Client: How does an antibody grip a helical surface where hydrophobic side chains lie among acidic and basic ones? My target is a type II toxin-antitoxin RelE/ParE family toxin from Alphaproteobacteria.

Target: MRRIIWTDEAVGNLEAIVTYVSAFNPAAARRLADKLVKLADSLAEFSERGRDAGGGLREMTIVWPYILRYRVTSDTVFILRIRHGAREEEENR

Starting Fv: VH: EVHLQQSGPELVKPGASVKMSCKTSGYTFTYYSMHWMKQSHGKSLEWIGGIYPGSGEITYNQKFKVRATLTVGRSSSTAYMDLRSLTSEDSAVYYCVRGGLVPLWYFPVWGAGTTVTVSS VL: DIVLTQSPGSLTVSLGQRATISCRASESLNDDGTDYLHWYQQKPGQSPKLLIYRASTLEFGIPARFNGSGSGTDFALTINPVEADDVATYFCQQDFGDTLTFGGGTKLEIK

Predicted starting complex, target first:
């Protein structure tokens, strides 16, 4: 099994998701973020679940509507960022 | 090696305020939420509130919102709770507790507690 | 607020036997297959210690004789076999709703 390590950017993305969704439903925002953390944790055993994103990177596109980007080494999975599947248009709202 | 060091016991009079501290070490302070719990003698735990040190966002249990203030000192990796207008019902052990990675509110790390006694 | 009702209030078992502690929630704690119910052990004079999170996941370093089960509104903590070191009060806790709440506790004693 590989270790899971979150980068500063990925932690910030997770916090931003909680903050954004919390304006509507605080508890649901936490549960959404928990789904993302559980998805990341599954990569310890199933590191090749995500799609090849080039440059040694992989992405998980299964979790609504968020995309988790990560990198796999021999003993570690690095969670690099989480982004909303819709582009800058939604980030500007 | 994750450690939460809580400030010492407090003996105060009714109506007073107390500010307790929780100095952290062994982890990245801004990655995890910090929460405060009250446990009166022989009773269960009550959640007072939580703070995200990264963003500064705070969530209070409505029961405590009027009298409790949560803050952090990022440079010192220290969380604080100020509890005001104390009564005998506030005599309890107060714990600082660290949650899981930012949004996760189950608690693998607990401080040893600060005992507050409100004597009338 | 979500009310967590634990039963029994206290429990006495013999060493080597099974202990089962129940926690019932006033509303479902399940969201998309995950149950937001957690278990803690608190020995006299000590801070609570996390045993089980998300209903059934064992915390790192906790012996496999602790087991969490149930879903929705009905949950159980099973200790099998019970050892002398297990004398403590056990609490369930939820983070499903807006306000975190704890069960009233179950005191485990060894006969």

Consultant: It has to cover the nonpolar patch while giving nearby charges partners or access to water. Every structure and outcome here is computed, not measured. H: and L: mark the heavy and light chains, target residues have no prefix, and numbering is sequential along each chain.

Client: The first trial is H:P103L in CDR-H3, where proline rests against L14 and A33. What happens?

Consultant: Predicted affinity increases, and the edit is kept. Leucine lies against V18 and R30, perhaps helped by its longer reach. H:Y52 also gains a hydrogen bond to E15, while H:E57 loses its bond to T19.

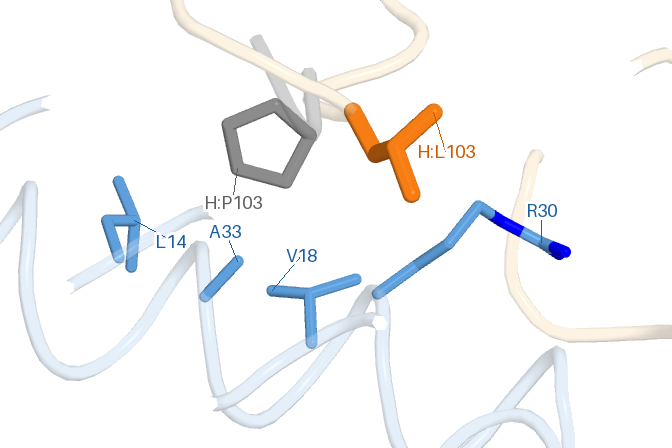
H:P103L near L14, V18, R30 and A33, with the old side chain gray, the new orange and target residues blue. The close-ups each come from a single predicted structure, whose polar contacts are dashed; some don't hold up in repeat predictions, and the text doesn't count them.

Client: What about H:L101K? That CDR-H3 leucine touches W6, L14 and V37.

Consultant: It scores far below the best design so far. Lysine forms a salt bridge with D41 but leaves W6 and L14. In this setting, the charge pair apparently cannot repay the lost packing.

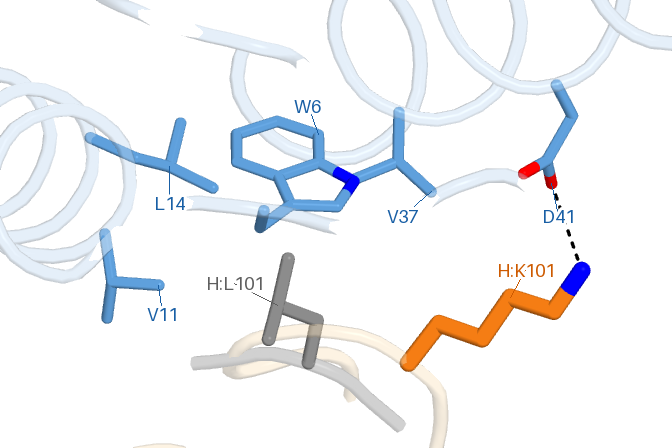
H:L101K beside W6, L14, V37 and D41.

Client: Next is H:Y31F/H:V102G. The CDR-H1 tyrosine hydrogen-bonds to D8 and touches V11; the valine contacts L14 and E15.

Consultant: The pair ranks much worse. Phenylalanine keeps the packing but cannot make the hydrogen bond, and glycine only grazes L14. Either loss could matter.

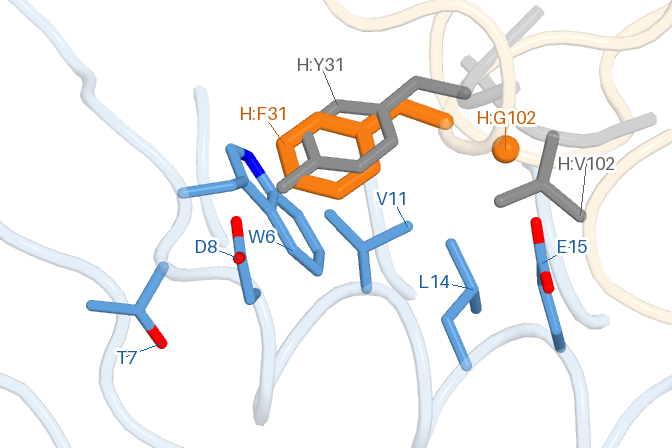
H:Y31F/H:V102G with D8, V11, L14 and E15.

Client: And H:Y31F/L:G97L? Besides that tyrosine at D8, this replaces a CDR-L3 glycine whose backbone bonds to R30.

Consultant: Predicted affinity decreases sharply. The backbone bond survives, while phenylalanine sits against V11 and G12, away from D8. The missing hydroxyl is a suspect, but the leucine may contribute.

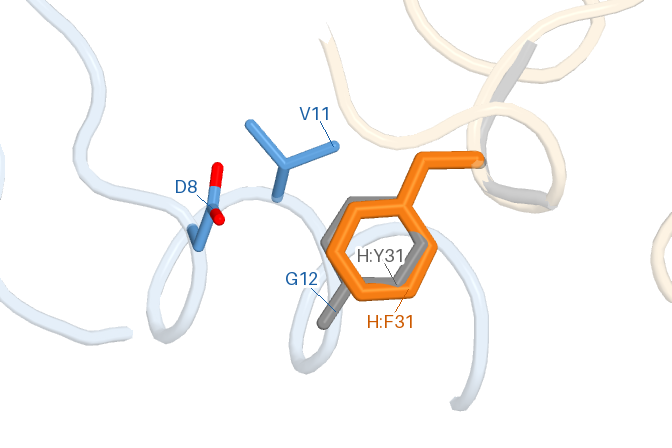
H:Y31F near D8, V11 and G12, with the old binder laid onto the new pose.

Client: H:L103P/L:F96G restores proline where leucine meets V18 and R30, and removes a CDR-L3 ring lying against R31. How does it fare?

Consultant: It ranks far worse. Proline still reaches V18 and R30, and glycine keeps a backbone bond to R31 without the packing. Undoing the earlier gain probably hurts, though the two effects cannot be separated.

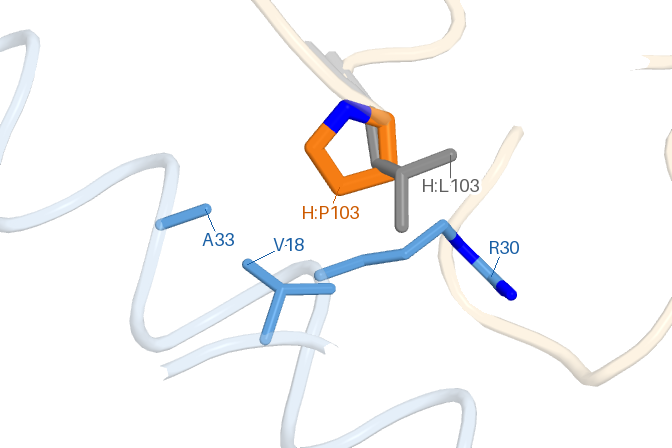
H:L103P beside V18, R30 and A33.

Client: What of H:G54N/H:L103N? The CDR-H2 glycine hardly reaches E15, and the leucine contacts V18 and R30.

Consultant: It scores about level, so neither edit is kept. H:N54 hydrogen-bonds to E15, and H:N103 retains the leucine's partners. Both edits may be neutral, or they may offset each other.

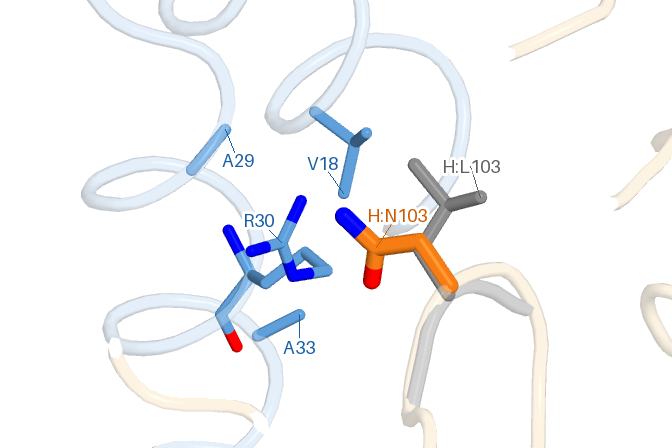
H:L103N among V18, A29, R30 and A33.

Client: Suppose H:V102G comes alone, removing the side chain against L14 and E15?

Consultant: That is predicted to weaken binding greatly. Glycine only brushes L14, and a new backbone bond from H:S55 to E15 seems insufficient. This design appears to depend on the valine's packing or its backbone restraint.

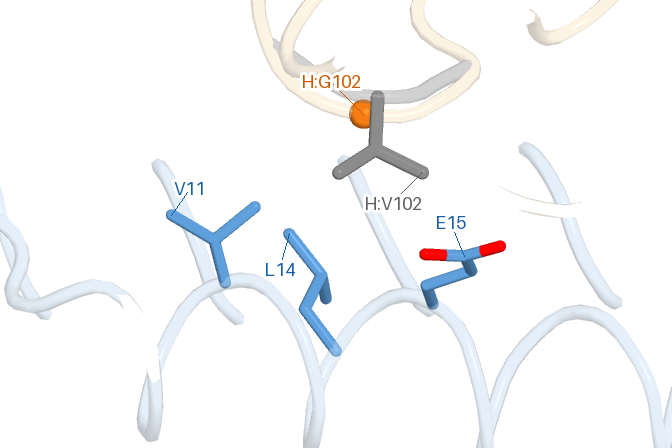
H:V102G near V11, L14 and E15.

Client: In CDR-L1, L:Y36 touches R31 and D34, hydrogen-bonding to D34 and the R31 backbone. What does L:Y36W do?

Consultant: It scores far below the best design so far. Tryptophan touches both residues but makes neither hydrogen bond, suggesting that the hydroxyl matters more than extra ring area.

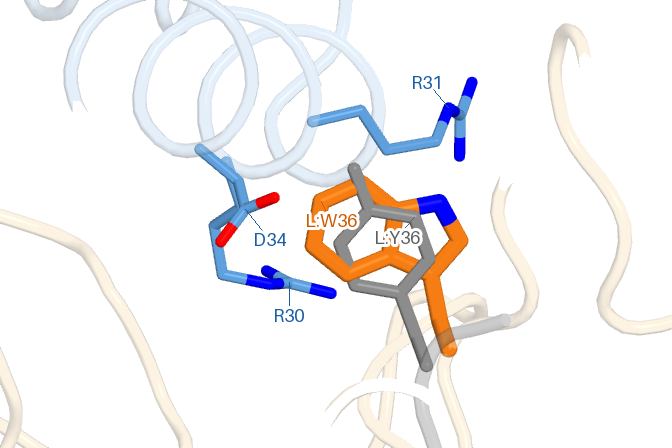
L:Y36W with R30, R31 and D34.

Client: How about H:Y31Q, replacing the tyrosine that bonds to D8 and lies against D8 and V11?

Consultant: It ranks worse. Glutamine preserves the hydrogen bond and the V11 contact but loses the packing against D8, so the ring probably contributes too.

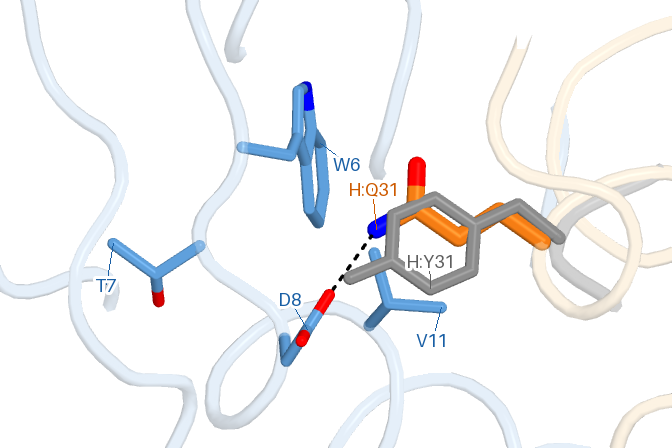
H:Y31Q beside W6, T7, D8 and V11.

Client: Then comes H:L101V/L:G97E, changing the leucine on W6, L14 and V37 and the glycine bonded to R30.

Consultant: This ranks far worse, and the modelled complex is too uncertain to read contacts from. The cause remains unclear.

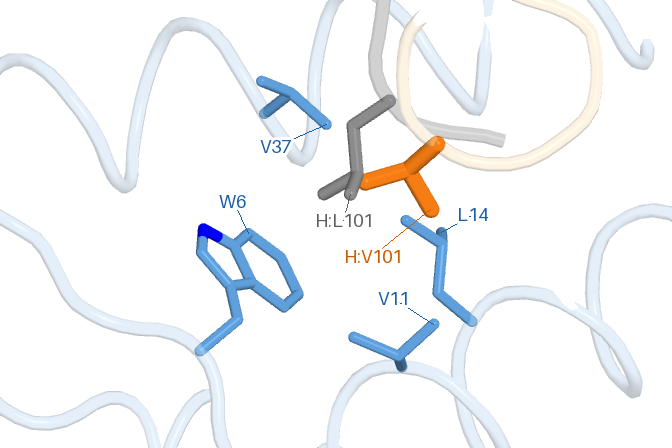
H:L101V with W6, V11, L14 and V37.

Client: The best design so far still carries only H:P103L. What about H:V102G/L:F96N, replacing the valine on L14 and E15 and the phenylalanine on R31?

Consultant: Together they are predicted to strengthen binding, and both are kept. Glycine lightly touches L14, V18 and A33, while asparagine just reaches R30. H:T28 takes over the D8 hydrogen bond from H:Y31, which gains G12, and H:Y32 meets V11. Since H:V102G alone fares badly, L:F96N apparently changes its effect, perhaps by letting the antibody settle differently.

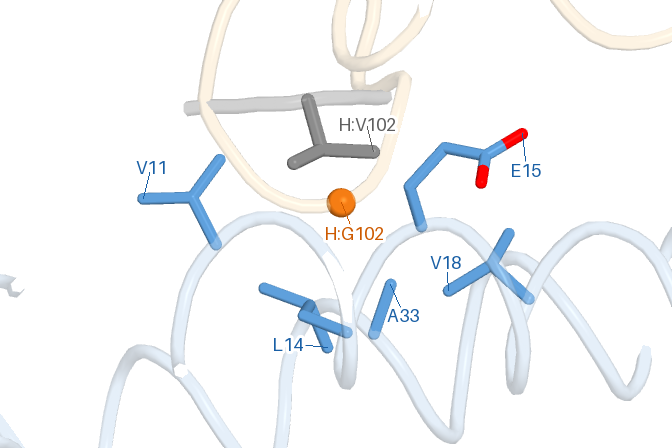
H:V102G among V11, L14, E15, V18 and A33.

Client: In that design, H:L104 of CDR-H3 contacts R30, A33 and D34. What follows from H:L104Y?

Consultant: A large decrease in predicted affinity. Tyrosine adds hydrogen bonds to D34 and the R30 backbone, so the gains do not explain it. Its bulk, or the lost A33 contact, may be responsible.

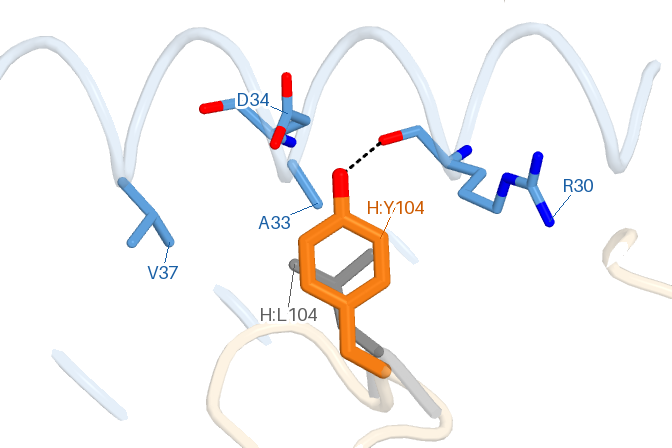
H:L104Y near R30, A33, D34 and V37.

Client: Next is H:L101K/L:D98E. The leucine now touches W6 and V11; the CDR-L3 aspartate has no stable target contact.

Consultant: The pair scores above the best design so far and is carried forward. Lysine lies along W6, V11 and V37, presumably using its hydrocarbon stem. Glutamate finds no lasting partner, and L:R54 loses a salt bridge to D41. H:L101K alone ranks far worse in the earlier setting, so the rearranged interface or the accompanying edit may make the difference.

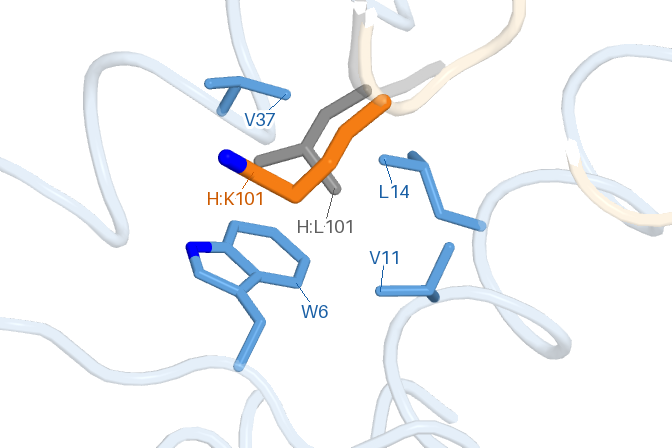
H:L101K against W6, V11, L14 and V37.

Client: And H:Y32L/H:L104W? The CDR-H1 tyrosine touches V11, and the leucine touches A33.

Consultant: It ranks much worse. H:L32 keeps V11, but tryptophan leaves A33 and only skims R30 and D34. A large ring may again fit poorly, although this trial does not isolate it.

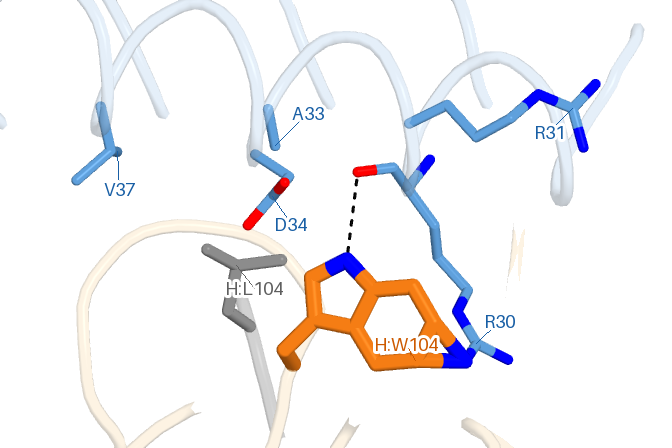
H:L104W near R30, A33 and D34.

Client: What about H:L103R/H:L104M? The first leucine contacts E15 and V18, the second A33.

Consultant: Predicted affinity is essentially unchanged, and the edits are not kept. Arginine retains V18, forms a salt bridge with E15 and hydrogen-bonds to T19; methionine touches A33 and D34. The cost of stripping water from polar groups may cancel the gains.

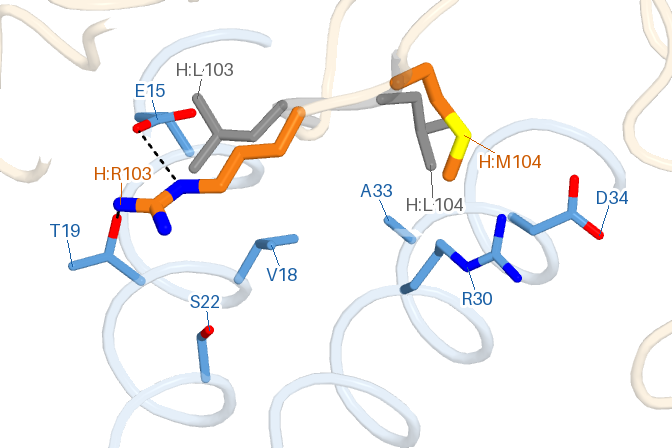
H:L103R/H:L104M with E15, V18, T19, A33 and D34.

Client: Which design is best overall?

Consultant: The one carrying H:L101K/H:V102G/H:P103L/L:F96N/L:D98E. It ranks far better than the start, and its interface is modelled with confidence.

Final Fv: VH: EVHLQQSGPELVKPGASVKMSCKTSGYTFTYYSMHWMKQSHGKSLEWIGGIYPGSGEITYNQKFKVRATLTVGRSSSTAYMDLRSLTSEDSAVYYCVRGGKGLLWYFPVWGAGTTVTVSS VL: DIVLTQSPGSLTVSLGQRATISCRASESLNDDGTDYLHWYQQKPGQSPKLLIYRASTLEFGIPARFNGSGSGTDFALTINPVEADDVATYFCQQDNGETLTFGGGTKLEIK

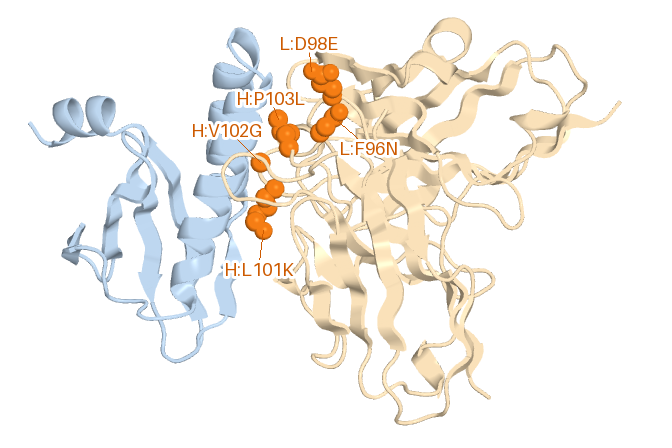
The final complex, with the target pale blue, the binder pale orange and side chains that differ from the start as orange spheres.

Client: So what does this target want from a binder?

Consultant: The predictions favor aliphatic packing from CDR-H3: H:K101 along W6, V11 and V37, H:L103 on E15 and V18, and H:L104 on A33. Leucine beats proline at H:103, while polar replacements in paired edits only draw level. Alongside, the rings of H:Y31 and H:Y32 cover V11, and H:T28 hydrogen-bonds to D8.

The light chain answers the charges. L:D31, L:D32 and L:D95 pair with the basic cluster of R30, R31 and K35, while L:R54, L:T34 and L:Y36 gather around D34.

The predictions discourage large rings at H:104, tryptophan at L:36 and replacing tyrosine at H:31. They favor H:K101 and H:G102 only in combination with other edits, and an added hydrogen bond or salt bridge is no guarantee of a better rank.